Minibinder mutants against a bacterial phosphoadenosine 5'-phosphosulfate reductase

The target is bacterial phosphoadenosine 5'-phosphosulfate reductase, an enzyme of sulfate assimilation.

Target sequence: MANDDMNHYDFVTIAESLERATPQEVIAWALGEFGSDVTFACSFEDVALLHMLHEQLAAVEVLFLDTGGHFSETYDFVAELESNWQLNIRRVVPGPEADATPCGTGNCCELRKVVPLQRAVQGRRAWFTGVKRVDAPTRAGMPVVSWDEKFGLVKVNPLATWSDDDVAYYLQSKGLPEHPLWAQGYASIGCAAVTVKPLPGQDRRSGRWADSDKEECGLHEG

Starting minibinder, 92 residues: MEEFTLENANELTIREIILLLLEARRLYFEDENSEKAVNNFRVVKKRLESLGKGHEGIYKVVFERVSEFEDSPNPKIRKVVAEIKEVLRRLL

Predicted complex (target, then binder):
């Protein structure tokens, strides 16, 4: 029948089977099931999942959510990766309805991130995200594969079981580039209007974004 | 997941190949002499023999997974894993 009526029972069983799989095996499973009808919503905060996907499907569609509010360093990093890896990047920009809602105001996340992303994934059977369970307490039970009700397609989280140290080790072992602001000590990189560099000696919620002292759109909170 | 034997191995999808290998690994950790783990490897081999080029990224992932078992003390597993790697070399 239609993909949006897929048997939820099958995804629970499949997610349990994939729990101990490597991210690369999760990707192989997904490409084996969905072929090239997949897309990847990439934040470009790090390139671990991007690199894994690129190795298995070089032409994979990579959605870059271009809110208009990123640091220039983010745009430069994206451009460098696109050139060096010949990435298939699709820029996802807010529609004109977002013109009256600047980043950091009212429902900007809905209009500048969620709605454009919902439009961008239409017609795809699955999307990959780089979300990890360690990213927030609300994600502790997140499965490797599930049906995403909000976006209306299968969601695949190949890094779900990974720690921040696993990501760091992967990047280092493969000699992969880091976001330039990450190298300068930013703990999490988002919209330029709301991202701050931690003070020396202060905490680290380092590697952790969803903290008490930030202002973040609801895309990550669901 | 359906039970797979050599008789229905050609019905395996790519995703089922991944799942059978993960099951074989779990069974092997529980018992290095698991006959069901050996059967899973044999079914995967037969399926791969019927496949063609065009899935090289996936074949590399399978190659890496089965390589974990290349020095197994179980001679049946060493044999079928070596055979899978030969098939994969043709596909890669």
């Amino acid at each position: 029948m239609a993909n949006d009526d897929m048997n939820h029972y099958d995804f629970v069983t499949i997610a349990e089977s994939l729990e101990r799989a490597t991210p690369q095996e999760v990707i192989a499973w997904a490409l084996g099931e969905f072929g090239s009808d997949v897309t990847f919503a990439c934040s470009f905060e790090d390139v671990a999942l991007l690199h894994m996907l690129h190795e298995q499907l070089a032409a994979v569609e990579v959605l870059f959510l271009d809110t208009g509010g990123h640091f220039s360093e983010t745009y430069d990093f994206v451009a460098e990766l696109e050139s060096n890896w010949q990435l298939n990047i699709r820029r996802v920009v807010p529609g004109p309805e977002a013109d009256a809602t600047p980043c950091g105001t009212g429902n900007c996340c809905e209009l500048r991130k969620v709605v454009p992303l919902q439009r961008a994934v239409q017609g795809r059977r699955a999307w990959f995200t780089g979300v990890k369970r360690v990213d927030a307490p609300t994600r502790a039970g997140m499965p490797v594969v599930s049906w995403d009700e909000k976006f209306g397609l299968v969601k695949v989280n190949p890094l779900a079981t990974w720690s921040d140290d696993d990501v760091a080790y992967y990047l280092q072992s493969k000699g992969l580039p880091e976001h330039p602001l990450w190298a300068q000590g930013y703990a999490s990189i988002g919209c330029a209007a709301v991202t701050v560099k931690p003070l020396p000696g202060q905490d680290r919620r380092s590697g952790r974004w969803a903290d008490s002292d930030k202002e973040e759109c609801g895309l990550h909170e669901g | 997941m359906e039970e797979f034997t050599l008789e229905n191995a050609n019905e395996l999808t790519i995703r089922e190949i991944i799942l059978l290998l993960l099951e074989a690994r779990r069974l092997y950790f529980e018992d290095e002499n698991s006959e069901k783990a050996v059967n899973n490897f044999r079914v995967v081999k037969k399926r791969l023999e019927s496949l063609g080029k065009g899935h090289e990224g996936i074949y590399k992932v399978v190659f890496e997974r089965v390589s974990e078992f290349e020095d197994s003390p179980n001679p049946k597993i060493r044999k079928v894993v070596a055979e899978i790697k030969e098939v994969l070399r043709r596909l890669l």

The site is mostly helical, comprising target Thr13, Ile14, Ser17, Leu18, Gln24, Glu25, Ala28, Trp29, Leu31, Gly32, Glu33 and Gln56, along with loop residues Arg20 and Ala21. The starting binder meets it with Ile14, Arg15, Ile18, Leu19 and Leu22 from helix 1, and Ile58, Val61 and Arg65 from helix 3.

All structures and binding effects described here are computed, not measured. Each mutant is made from and compared with the reference, the best design so far, which is initially the starting binder.

1. Is I14L likely to harm binding? Prediction: No, it is likely beneficial. In helix 1, isoleucine and leucine both rest against target Gly32, where the lack of a side chain leaves the backbone accessible. Leucine branches farther from its own backbone and may fit this surface better, though the unchanged contact does not explain the gain. I14L enters the reference.

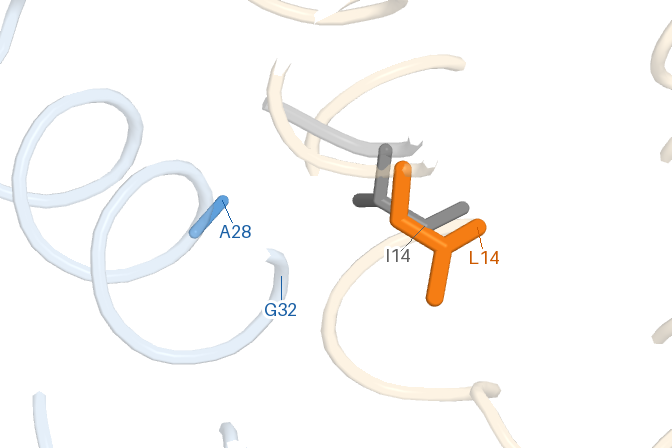
I14L beside target Ala28 and Gly32, with the old side chain gray, the new one orange and target residues blue. The close-ups each come from a single predicted structure, whose polar contacts are dashed; a bond that most other predictions lack is treated as absent in the text.

2. Does G57T improve binding, or is it a liability? Prediction: It is a serious liability. Gly57, in helix 3, only grazes target Gln56, and with threonine the binder cannot be placed reliably. A branched side chain may not fit where the two proteins come so close. The reference keeps glycine.

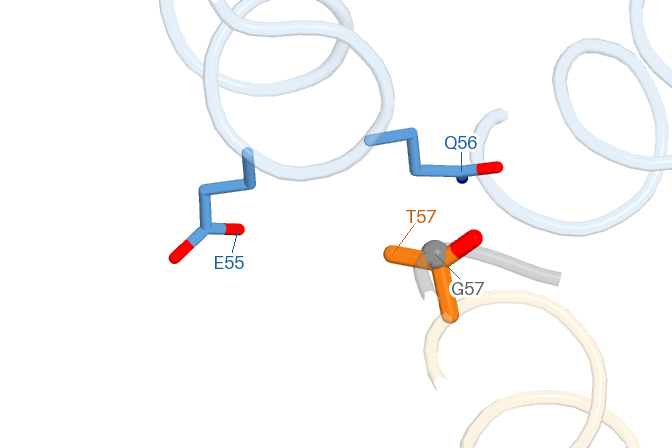
G57T with target Glu55 and Gln56.

3. Is binding worse or better with R65M? Prediction: Much better. Arg65, in helix 3, forms a salt bridge with target Glu25. Methionine lies against that glutamate instead, while binder Arg25 takes over the bridge. The gain may come from giving Glu25 both nonpolar packing and a charged partner. R65M is carried forward alongside I14L.

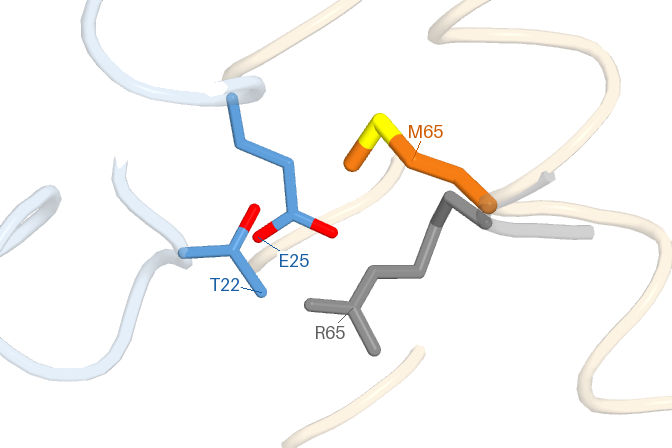
R65M with target Thr22 and Glu25.

4. Is this binder improved by F29Q? Prediction: It appears not; little changes. Neither phenylalanine nor glutamine at this helix 1 position keeps a lasting contact with the target, which probably explains why such different side chains fare alike. The mutation is not kept.

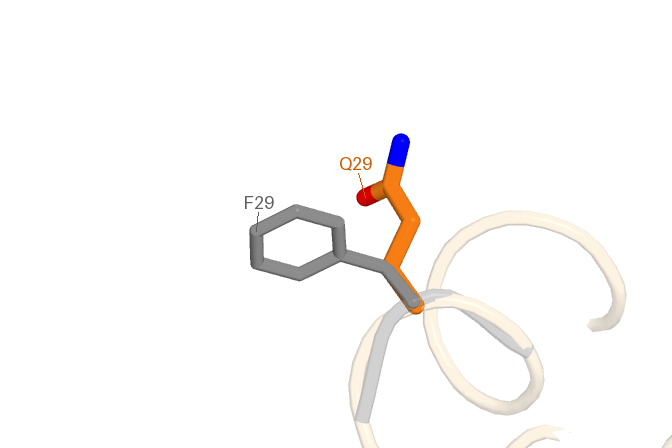
F29Q, with no target residue near enough to be drawn.

5. Does G57S raise binding? Prediction: It doesn't; it lowers it. Where glycine brushes target Gln56, serine presses against it and hydrogen bonds to its backbone. However, binder Ile58 loses contact with target Ala28, and binder Val61 with target Gln24 and Gln56. The new bond seems to cost more in helix 3 packing than it repays, so Gly57 stays.

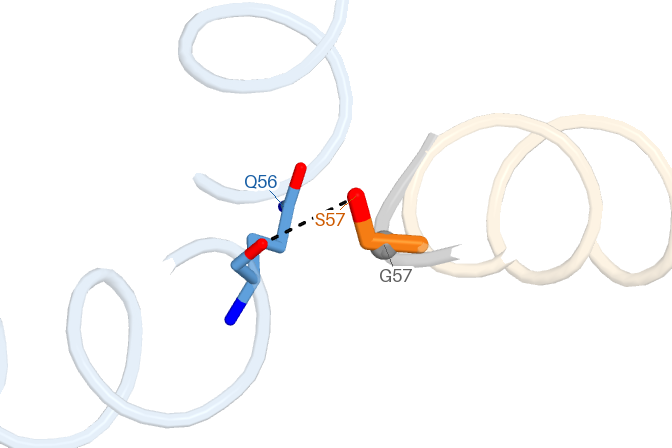
G57S beside target Gln56.

6. Is L22P likely to be harmful to binding? Prediction: Yes, very harmful. Binder Leu22 sits against target Ala21, whereas the mutant has no dependable bound arrangement. Proline lacks the backbone hydrogen that a helix needs, so it may distort helix 1 as well as remove leucine's contact. The reference is unchanged.

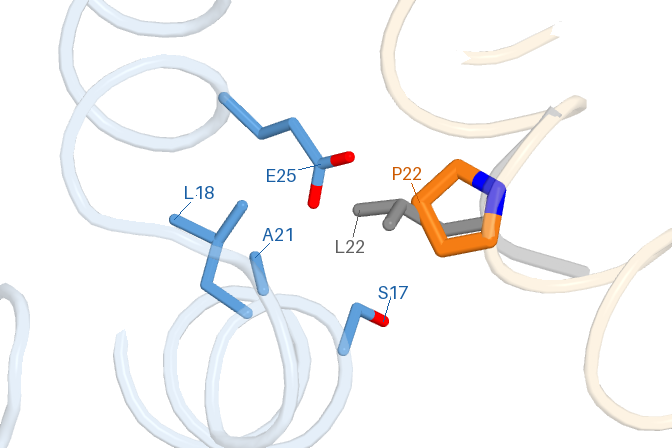
L22P laid onto the reference pose, near target Ser17, Leu18, Ala21 and Glu25.

7. Does R15Y help binding, or is it a liability? Prediction: It is a major liability. Arg15, in helix 1, lies against target Trp29 and Glu33 and forms a salt bridge with the latter. Tyrosine contacts target Ala28 and Trp29 but leaves Glu33. Its rigid ring may be hard to accommodate here, and the mutant is set aside.

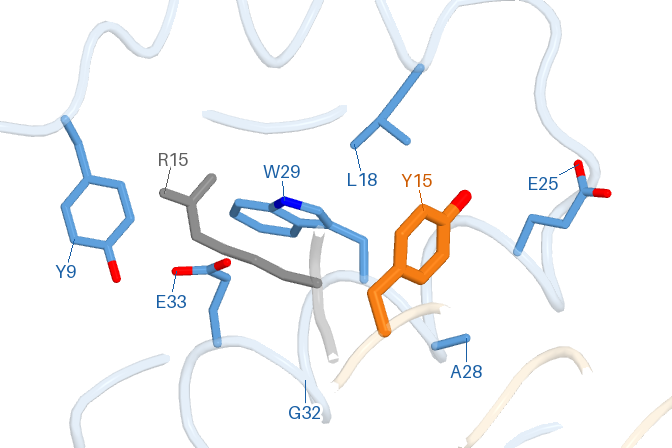
R15Y among target residues including Ala28, Trp29, Gly32 and Glu33.

8. Is binding to the target worse or better with L19K? Prediction: Far worse. Leu19, in helix 1, packs against target Trp29, and with lysine no convincing complex emerges. Burying a charge in this nonpolar patch is probably costly. The reference retains Leu19.

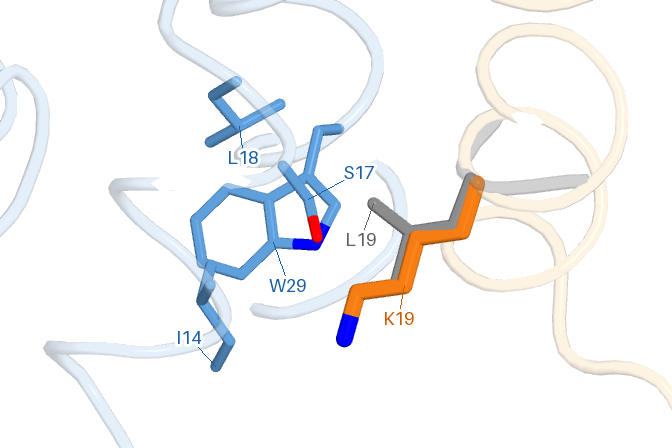
L19K laid onto the reference pose, near target Ile14, Ser17, Leu18 and Trp29.

9. Is the binder improved by R15M? Prediction: It appears not; binding is about the same. Methionine gives up arginine's salt bridge but still lies along target Trp29 and Glu33, and also reaches Gly32. This suggests that the bridge is dispensable and that another flexible, unbranched chain can serve. R15M is not adopted.

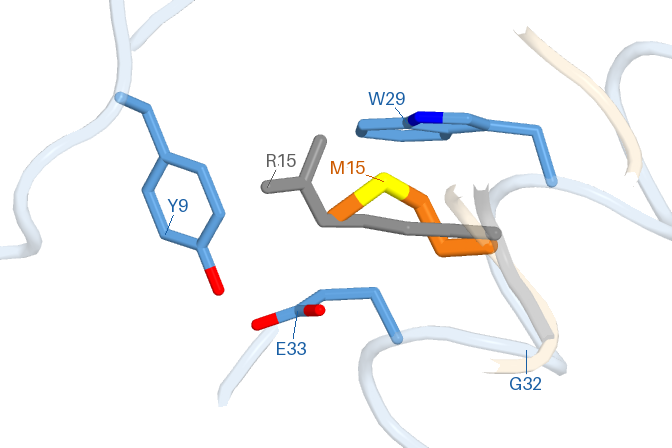
R15M with target Tyr9, Trp29, Gly32 and Glu33.

10. Does R15L raise binding? Prediction: It doesn't; it lowers it sharply. Arginine's contacts with target Trp29 and Glu33 give way to an uncertain placement of the binder. Since methionine is tolerated, lost charge alone is an unlikely cause; leucine's branched shape may be the difficulty. The reference stands.

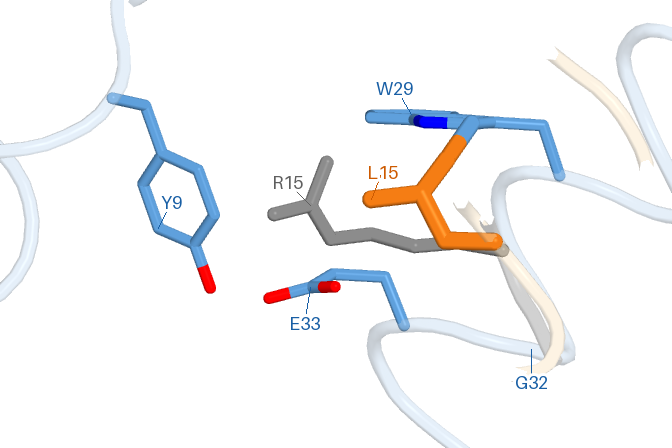
R15L with target Tyr9, Trp29, Gly32 and Glu33.

11. Is L22E likely to hurt binding? Prediction: Yes, severely. Leucine offers target Ala21 a nonpolar surface, while the glutamate mutant finds no reliable position. A carboxylate would probably be poorly solvated here, and nearby target Glu25 may repel it. Leu22 is retained.

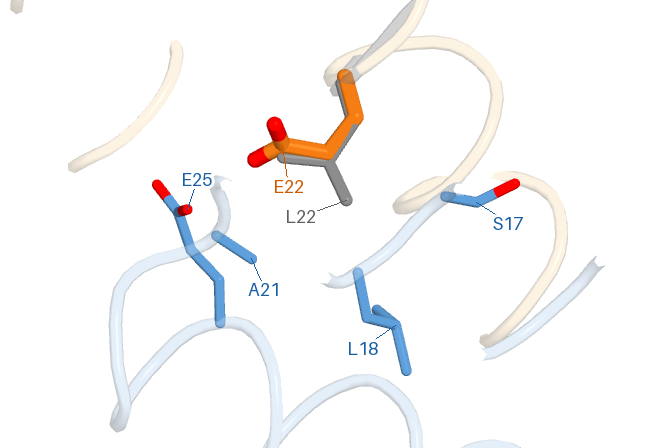
L22E laid onto the reference pose, near target Ser17, Leu18, Ala21 and Glu25.

12. Does R25H improve binding, or is it a liability? Prediction: It is a large liability. Arg25, in helix 1, supplies the salt bridge to target Glu25 that appears with R65M. Histidine, shorter and mostly uncharged, holds no steady contact with the target, suggesting that reach and positive charge matter here. Arg25 stays.

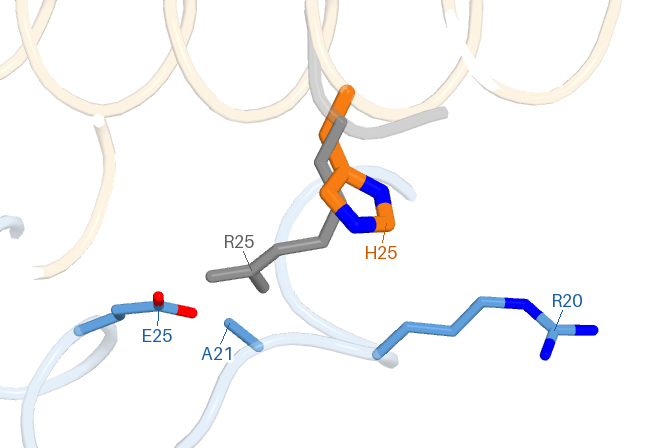
R25H with target Arg20, Ala21 and Glu25.

13. Is binding worse or better with L14K? Prediction: Much worse. Lysine meets target Gly32, as leucine does, but the binder sits differently on the target. The shift may reflect the charged tip's need for water, so keeping a contact need not mean keeping the fit. The mutation is dropped.

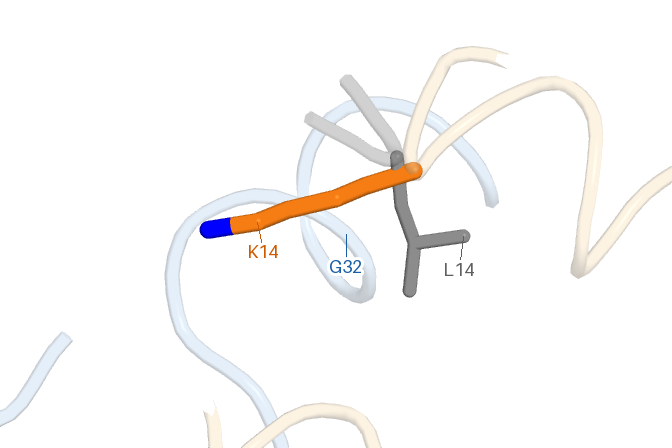
L14K beside target Gly32.

14. Is this binder improved by L19V? Prediction: It appears not; binding is roughly level. Valine only skims target Trp29, against which leucine packs. Set beside L19K, this suggests that nonpolar character matters more than size at this position. The reference keeps leucine.

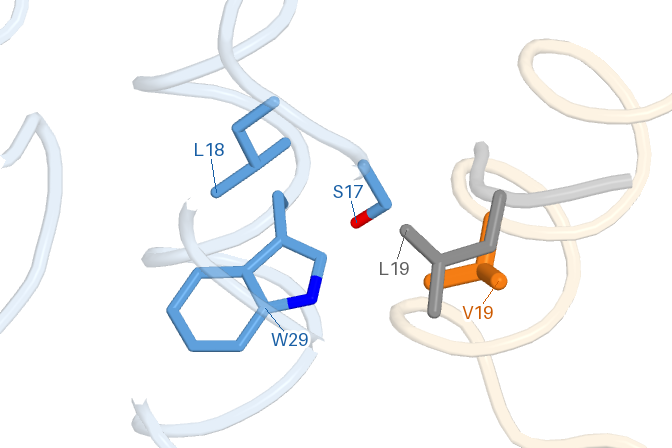
L19V with target Ser17, Leu18 and Trp29.

15. Does L22V raise binding? Prediction: It doesn't; it lowers it. Leucine's packing against target Ala21 becomes glancing contact with Ser17, Leu18 and Ala21. Binder Leu19 gains a contact with target Leu18, apparently too little to offset valine's shorter reach. L22V is not carried forward.

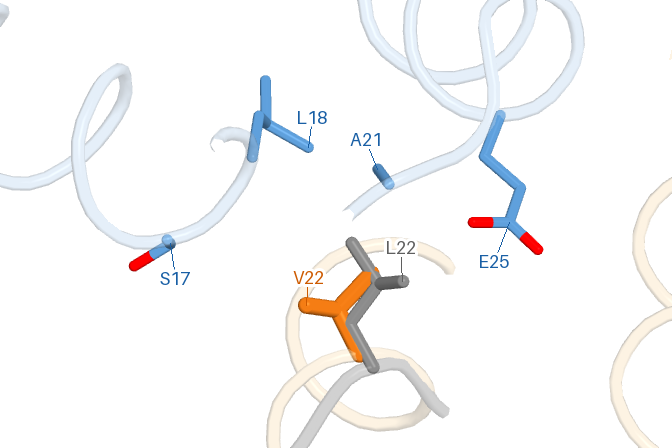
L22V with target Ser17, Leu18, Ala21 and Glu25.

16. Is L14A likely to harm binding? Prediction: Yes, greatly. Alanine scarcely reaches target Gly32, which leucine covers, and binder Ile58 loses its packing against target Ala28 and Leu31. A large nonpolar residue at position 14 may therefore help seat helix 3 too. Leu14 remains.

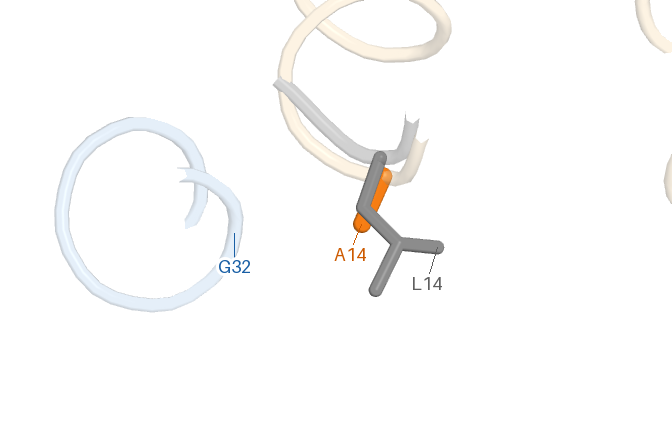
L14A beside target Gly32.

17. Does R15G improve binding, or is it a liability? Prediction: It improves binding. Arginine's packing and salt bridge disappear, and glycine only brushes target Trp29, Gly32 and Glu33. In exchange, binder Thr13 packs against and hydrogen bonds to Glu33, which also gains a hydrogen bond from the backbone of binder Glu16. Removing the side chain plausibly lets this carboxylate approach the start of helix 1, where backbone NH groups are free. R15G joins the reference.

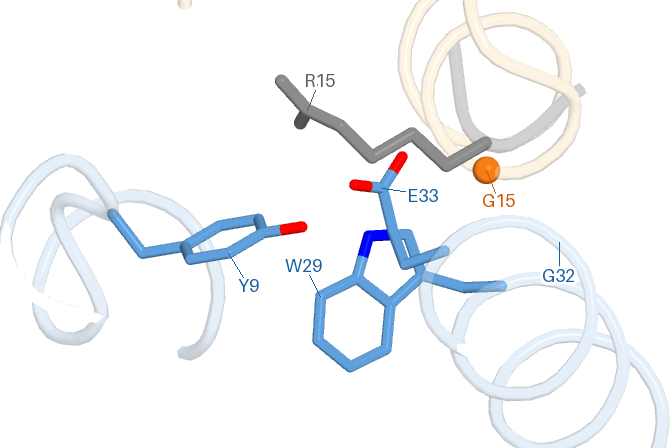
R15G with target Tyr9, Trp29, Gly32 and Glu33.

The best design overall carries I14L, R15G and R65M. It is predicted to bind far better than the start, with a confidently modelled interface.

Final sequence: MEEFTLENANELTLGEIILLLLEARRLYFEDENSEKAVNNFRVVKKRLESLGKGHEGIYKVVFEMVSEFEDSPNPKIRKVVAEIKEVLRRLL

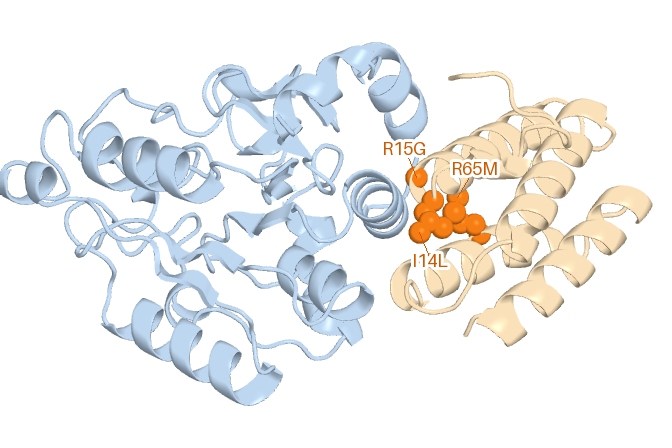
The whole final complex, with the target pale blue, the binder pale orange and the side chains that differ from the start as orange spheres.

The predictions favor a binder with a nonpolar center and polar partners for the target's Glu25 and Glu33. On helix 1, leucine does best of the residues tried at position 14, over target Gly32, and at position 22, against target Ala21. Position 19, by target Trp29, accepts leucine or valine. Binder Ile18, Ile58 and Val61 complete the packing around target Ala28, though no mutant tests them.

Target Glu25 is best served by a salt bridge from binder Arg25 together with packing from Met65. For target Glu33, the favored arrangement has glycine at binder position 15 and hydrogen bonds from binder Thr13 and the Glu16 backbone, despite the like charge of the Glu16 side chain nearby. Arginine and methionine are workable second choices at 15.

The predictions disfavor the charged residues tried at binder positions 14, 19 and 22, shorter side chains at 14 and 22, proline at 22, histidine at 25, and leucine or tyrosine at 15. At position 57 they favor glycine, even over a serine that adds a hydrogen bond.